# Fitting an antibody to a Flexivirga SRPBCC family protein

This site on an SRPBCC family protein from Flexivirga poses a mixed chemical problem. Its strands present hydrophobic side chains right beside arginines and lysines, so an antibody Fv must cover a greasy surface while accommodating positive charge. Every structure and outcome here comes from computational prediction rather than measurement.

Target: MPKNLEEFIEIDASPAAVWAIASDLTRMPEWSPQTRKTIIRGGPIGEGSLMINLNRSGIKVWPTRSKVVAFEPEQRIAWKIRENHAIWSFELESMDDGTRTKLIERRDVSGDTTKLSKTLIDKFMSGETAFEQDLAIGMRQTLQRIRRAAESAS

Starting design: VH: EVQLLESGPELVRLGASVKVSCKASGYTDGITTDYWVKQSHGKSLEWIGYILPDIDFTSYNQKFKGKATLTVDKSSSTAFMHLNSLTSEDSAVYYCARDDDNDDSDPALEYWGQGTSVTVSS VL: DIVMTQAAPSVPVTPGESVSISCRSSKSLYDYNRGTSLYWFLQRPGQSPQLLIYRVSNRYSGVPDRFSGSGSGTAFTLRISKVEAEDVGVYYCMQDSFFPLTFGGGTKLDVK

The predicted pose of the binder on its target:
């Protein structure tokens, strides 16, 4: 049974600087070890943008499609994966009077409902545990690489 | 609505090659996947492969690697399948199919062409 | 490769009756990245396949609600209630949870 995942990191850069990097989902291959390529259809990224992602795990390569479902500058970007209905997001929280940022990466698996309760975490299911551990490692790597880029650009 | 029109029937010699085309009409602003499927006479359907031209990705069923080559001409909305080194076992009806990413619940293999009969003769 | 098995090559039915068509996979079709991706197609005589059901139980646009899909793991069912003469043809299941995509052998609905 898939479960919700959340990782976060604190970044010594403003929300604007972090947003410029994190909201450009075409740069996901620079951060995520499981993303080979991401393309956005049409103009600049925004709510409703359609994307193709080329993923890799071991020797397997497969495409997925996604759609931006929330786009709130310097606060939150969320995108829904067509194939499994998971919703991924980056959420930004301003720290230290706007000089630092807490960046949160989430994967929500409740489909179109956002009612992923803390009780689901309490009802821990281990059937997909090895794969979810790999996702959590990848999420932490993604956040670390975004931090490195954002701190270097500021 | 998307409509797929395949090229007409082909009668070809052993060892020759054939190129089947699949022209799409109808409006779409989404991302597309173009599929190819083989149906030998009296047999089930076999997936040959698919192509997503927007991301330069092609995936083949291992059985058809080296036999089939998939390409797309985006300017004409036409998908192509090239079959080489034809044998009698390549005689079949070949279907193209497509999906569009216009909605987050769109299915795969949504639209189908009428099929192209390929007959390999000695 | 995942083998998709439709054990009944033909199923006779009388118009107005209901029928179920079974499909089994050699491996669970649940994939963490793709979910359970099981499709049903109808190929009427002389026609190309047409999509009926996607992702186990979702009816494609324009498909009558007498068609329904169900199942999980390795066992799936297409149910046709109140069969009509136009339902004649060969029904194929297909999985796209894992590569390569694979089809069942087909079940002919023999409407009398």

Numbering is sequential along each chain. Binder residues are marked heavy or light, and residues with neither label belong to the target.

## Design 1: heavy D101F

Problem: Does heavy D101F leave predicted binding better or worse than in the starting design?

Solution: Better. In CDR-H3, the aspartate rests against R65 alone, whereas phenylalanine reaches L50, R65, S66 and R82. A broad ring probably suits both the leucine and the long hydrocarbon stems of the arginines. This becomes the running best.

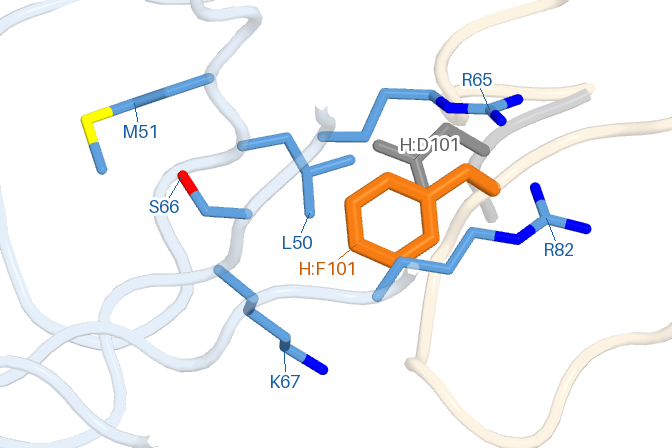
Heavy D101F near L50, R65, S66 and R82, with the old side chain gray, the new one orange and target residues blue. Only one of the repeated predictions is pictured each time, with dashes for its possible hydrogen bonds; a bond that most other predictions lack is treated as absent in the text.

## Design 2: heavy D103V, light Y32R

Problem: Do heavy D103V and light Y32R make the modelled binder less effective?

Solution: Yes, less effective. Heavy D103 only grazes K67, and valine finds no lasting contact. In CDR-L1, light Y32 lies against P2, E128 and F131 and hydrogen-bonds to E132, while arginine keeps only F131. Losing the ring is the likelier cause, and both substitutions are dropped.

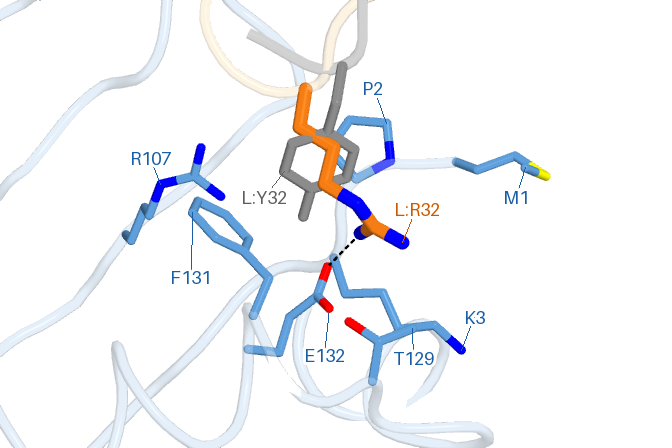
Light Y32R near P2, F131 and E132.

## Design 3: heavy L52H, heavy D104G

Problem: Are heavy L52H and D104G likely to hurt the interaction?

Solution: No, they are predicted to help. In CDR-H2, histidine meets I52 and P63 just as leucine does. Glycine gives up heavy D104's salt bridge to K80 and contacts with R82 and H85. Elsewhere, heavy I31 gains a backbone hydrogen bond to R65 and heavy I55 reaches N53. The contacts do not clearly credit either substitution, and both join the running best.

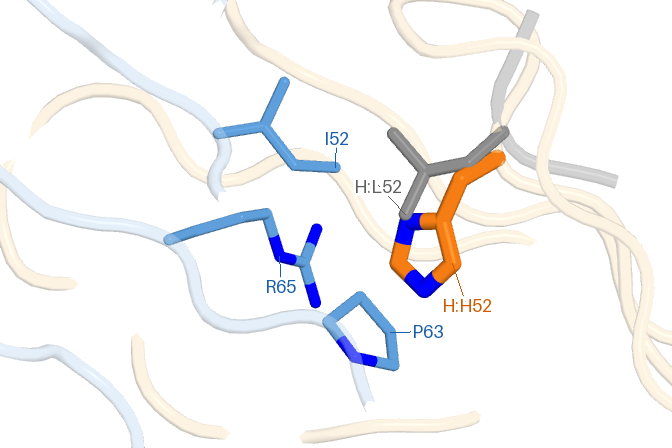
Heavy L52H near I52, P63 and R65.

## Design 4: heavy S105A

Problem: Is predicted binding better or worse with heavy S105A?

Solution: Neither; it looks about equal. Neither side chain holds a contact from this CDR-H3 position, so the hydroxyl seems dispensable, and a few new contacts elsewhere make no evident difference. Serine stays.

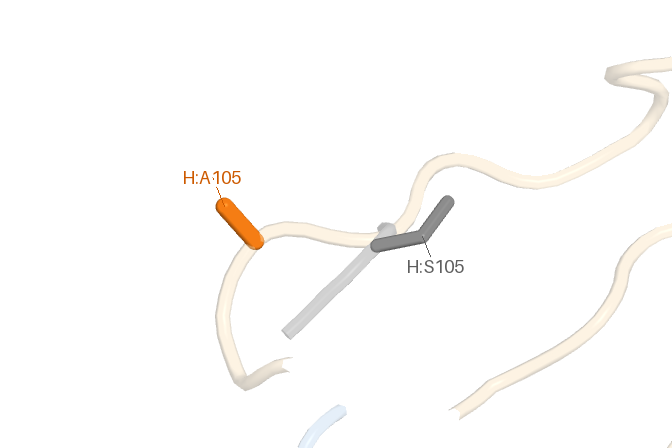
Heavy S105A, with no target residue close enough to draw.

## Design 5: heavy G30S, heavy F57Q

Problem: Do heavy G30S and F57Q weaken predicted binding?

Solution: Yes, greatly. Serine preserves the CDR-H1 backbone hydrogen bond to R41. Heavy F57 in CDR-H2 spans L54 and P63, but glutamine reaches only L54, and heavy I31 loses its bond to R65. A polar amide probably covers this hydrophobic patch poorly. Neither substitution is kept.

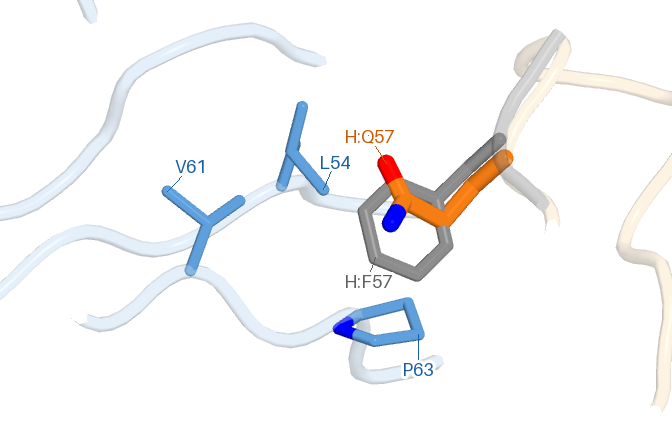
Heavy F57Q near L54, V61 and P63.

## Design 6: heavy T28S, light R34N

Problem: Would you expect heavy T28S and light R34N to harm the interaction?

Solution: No, they should help. Heavy position 28 merely loses a faint contact with R41. Light R34 only brushes E83, whereas asparagine hydrogen-bonds to N84. Light N33 gains bonds to N84 and R107, and light Y32 trades its R107 bond for one to the M1 backbone. This polar network may explain the gain, though neither substitution is tested alone. Both enter the running best.

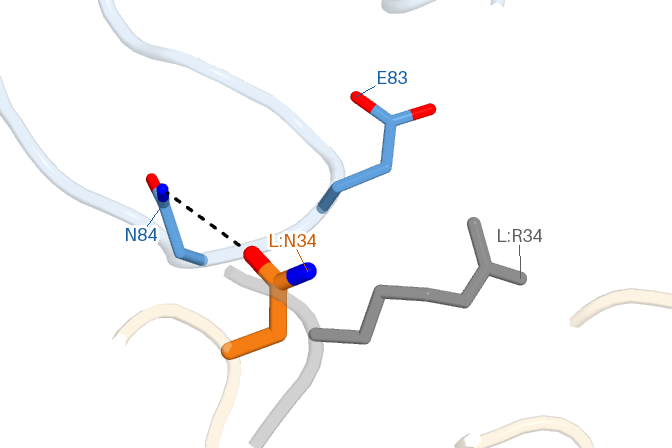
Light R34N near E83 and N84.

## Design 7: heavy H52E, heavy F101Y

Problem: Do heavy H52E and F101Y leave predicted binding better or worse?

Solution: Far worse. Glutamate keeps I52 and P63 but loses histidine's contact with R65, despite its complementary charge. Tyrosine keeps the ring's contacts except K67, and the binder shifts on the target. Burying a carboxylate or an extra hydroxyl could be costly, and both are discarded.

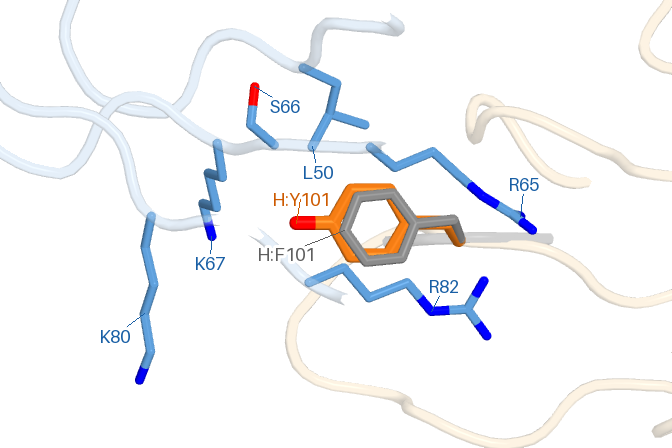
Heavy F101Y near L50, R65, S66, K67 and R82.

## Design 8: heavy D29G, heavy D54S

Problem: Is the modelled binder less effective with heavy D29G and D54S?

Solution: Yes, less effective. Both aspartates sit loosely beside R41. Glycine adds a backbone hydrogen bond to it, while serine only skims I39 and I52. Removing two negative charges may weaken attraction to this basic area, though heavy H52 also loses R65 and the light chain's bonds rearrange. The aspartates stay.

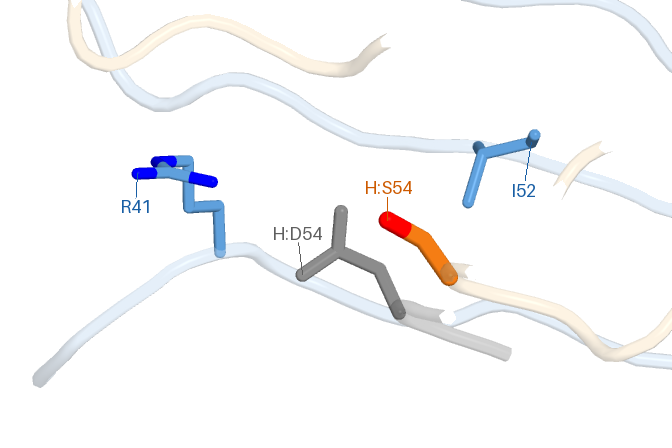
Heavy D54S near R41 and I52.

## Design 9: light N34Y

Problem: Is light N34Y likely to hurt the interaction?

Solution: No, predicted binding stays about the same. Tyrosine exchanges the N84 hydrogen bond for one to W62 and lies against W62, T64, E83 and N84, while heavy H52 loses R65. Gains and losses may cancel, so touching more of the target need not help. Asparagine stays.

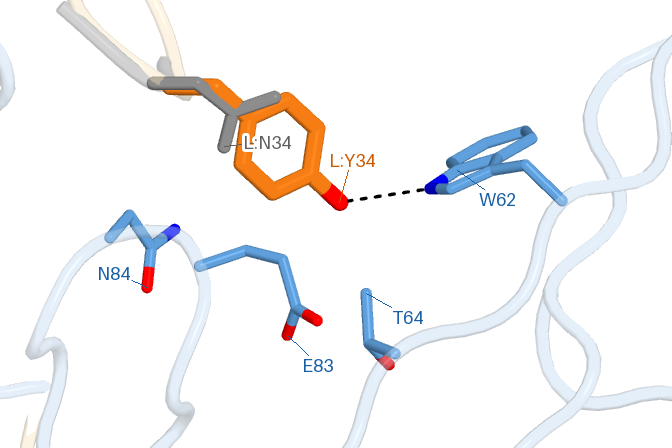
Light N34Y near W62, T64, E83 and N84.

## Design 10: heavy H52L, light N33G

Problem: Is predicted binding better or worse with heavy H52L and light N33G?

Solution: Worse. Leucine retains I52 and R65 but loses P63, and heavy I31 loses its R65 bond. Light N33 hydrogen-bonds to N84 and R107 and rests on F131, all of which glycine merely grazes. The missing amide is a plausible cause, but either substitution could contribute. Neither is kept.

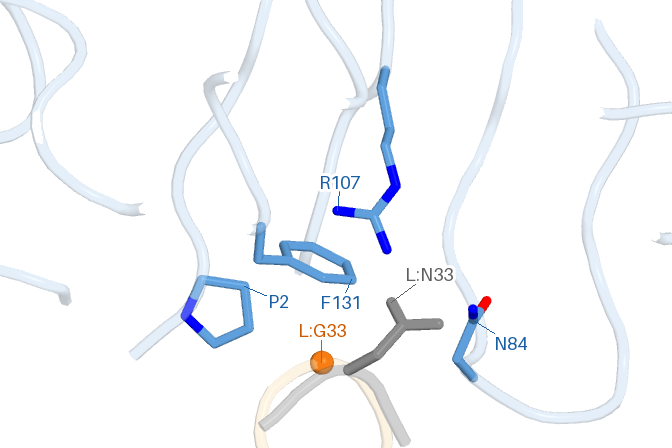
Light N33G near N84, R107 and F131.

## Design 11: heavy T33Q, heavy F57I

Problem: Do heavy T33Q and F57I make the modelled binder less effective?

Solution: Yes, far less. Glutamine touches R65 without threonine's hydrogen bond. Isoleucine reaches only L54, where phenylalanine also covers V61 and P63, and nearby heavy I55 loses K37, N53 and L54. Together with design 5, this suggests the patch needs a ring's breadth as well as hydrophobicity. Both are dropped.

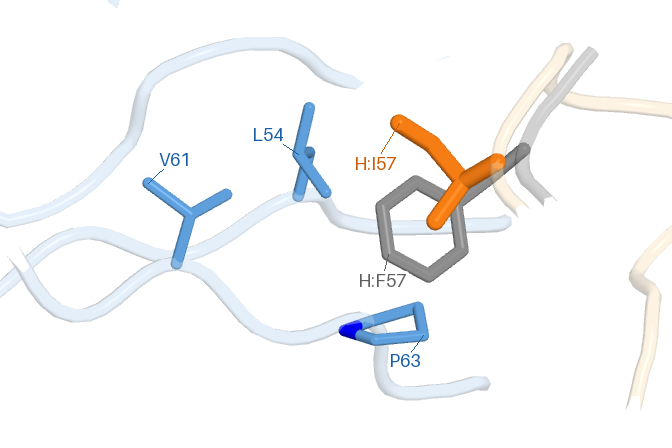
Heavy F57I near L54, V61 and P63.

## Design 12: heavy I31L, heavy H52R

Problem: Would you expect heavy I31L and H52R to harm the interaction?

Solution: Yes, predicted binding falls sharply. Leucine keeps most of isoleucine's contacts but no longer packs against R65. Arginine retains I52 and P63 and pairs with E83, yet brings positive charge close to R65, while heavy D99 loses its salt bridge to R82. Repulsion may outweigh the new pairing. The running best is unchanged.

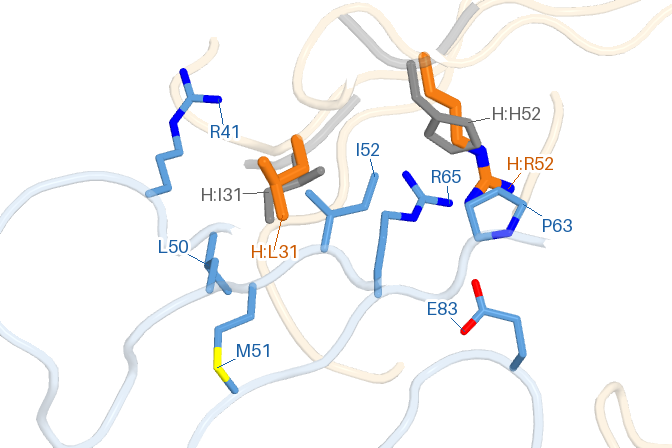
Heavy I31L and H52R near L50, I52, P63, R65 and E83.

## Design 13: heavy F101L, light Y30N

Problem: Do heavy F101L and light Y30N leave predicted binding better or worse?

Solution: Far worse. Leucine keeps L50 and R65 and adds M51, but loses S66, K67 and R82. The binder shifts, light position 30 moves from brushing M1 and P2 to brushing S117 and T119, and heavy G30 and I31 lose their backbone bonds. The phenylalanine ring may help hold the binder in place. Neither substitution is kept.

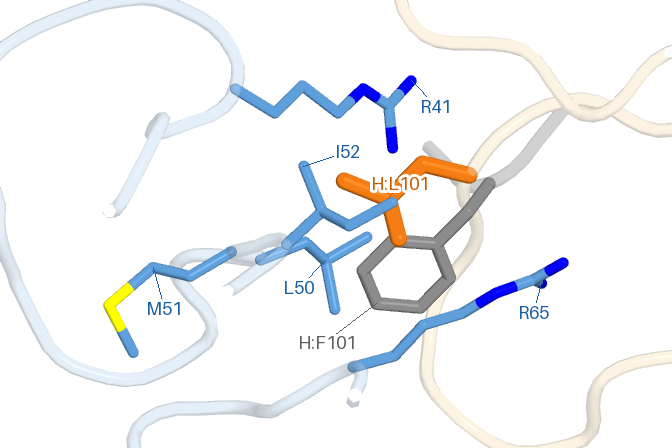
Heavy F101L near L50, M51 and R65, with the old binder laid onto the new pose.

## Design 14: heavy D54I, heavy P107A

Problem: Do heavy D54I and P107A weaken predicted binding?

Solution: Yes. Isoleucine settles against I39, and alanine makes a backbone hydrogen bond to R82, where the originals hardly touch. However, light Y32 loses M1 and light N33 loses its N84 bond. The local gains do not explain the result; losing negative charge near R41 or proline's rigidity might. Both are discarded.

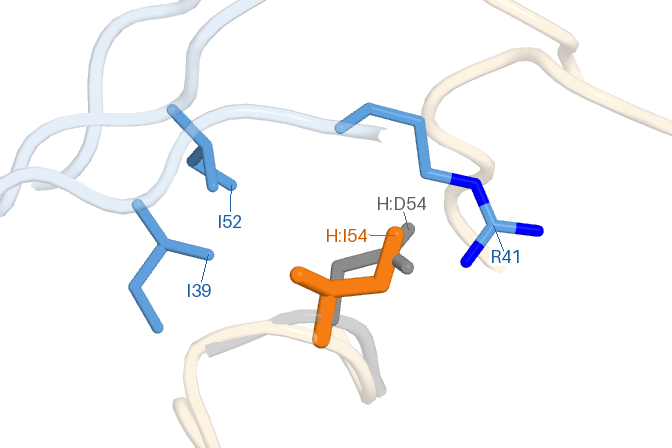
Heavy D54I near I39, R41 and I52.

## Design 15: light Y30R, light Y32R

Problem: Are light Y30R and Y32R likely to hurt the interaction?

Solution: Yes, the predicted loss is large. Light position 30 loses its faint contacts with M1 and P2. At light position 32, arginine again keeps only F131, giving up M1, P2 and E132. The repeat suggests that a flexible cation cannot replace this tyrosine, even with a glutamate nearby. Neither is kept.

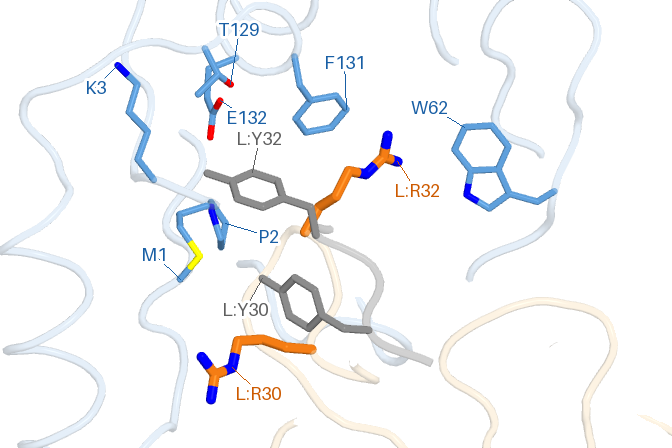
Light Y32R and Y30R near M1, P2, F131 and E132.

## What this target wants

The overall best is design 6, carrying heavy T28S, L52H, D101F and D104G with light R34N. Its modelled interface is confident, and its predicted binding is far better than the start's.

Final design: VH: EVQLLESGPELVRLGASVKVSCKASGYSDGITTDYWVKQSHGKSLEWIGYIHPDIDFTSYNQKFKGKATLTVDKSSSTAFMHLNSLTSEDSAVYYCARDDFNDGSDPALEYWGQGTSVTVSS VL: DIVMTQAAPSVPVTPGESVSISCRSSKSLYDYNNGTSLYWFLQRPGQSPQLLIYRVSNRYSGVPDRFSGSGSGTAFTLRISKVEAEDVGVYYCMQDSFFPLTFGGGTKLDVK

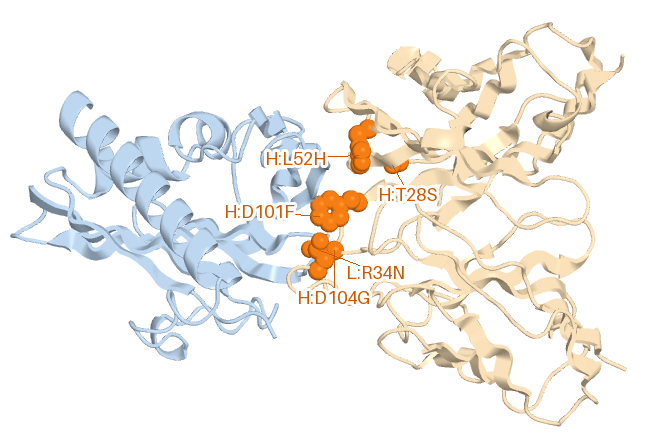
The final complex, with the target pale blue, the binder pale orange and side chains that differ from the start as orange spheres.

The predictions favor phenylalanine at heavy 101, against L50, R65 and R82, the only gain traced to a single substitution. The other preferences rest largely on paired substitutions and modelled contacts, so they are less certain.

On the strands, the predictions favor phenylalanine at heavy 57 over L54, V61 and P63, isoleucines at heavy 31 and 55 around I52, and histidine at heavy 52. Polar partners complete the surface: heavy T33 for R65, heavy D99 for R65 and R82, and heavy D103 for K67. In CDR-L1, they favor tyrosine at light 32, against P2, F131 and E132, and asparagine at light 33, bonding to N84 and R107. Light 34 accepts asparagine or tyrosine, and heavy 105 serine or alanine.

They disfavor replacing the rings at heavy 57, heavy 101 or light 32, placing either charge at heavy 52, and removing the aspartates near R41.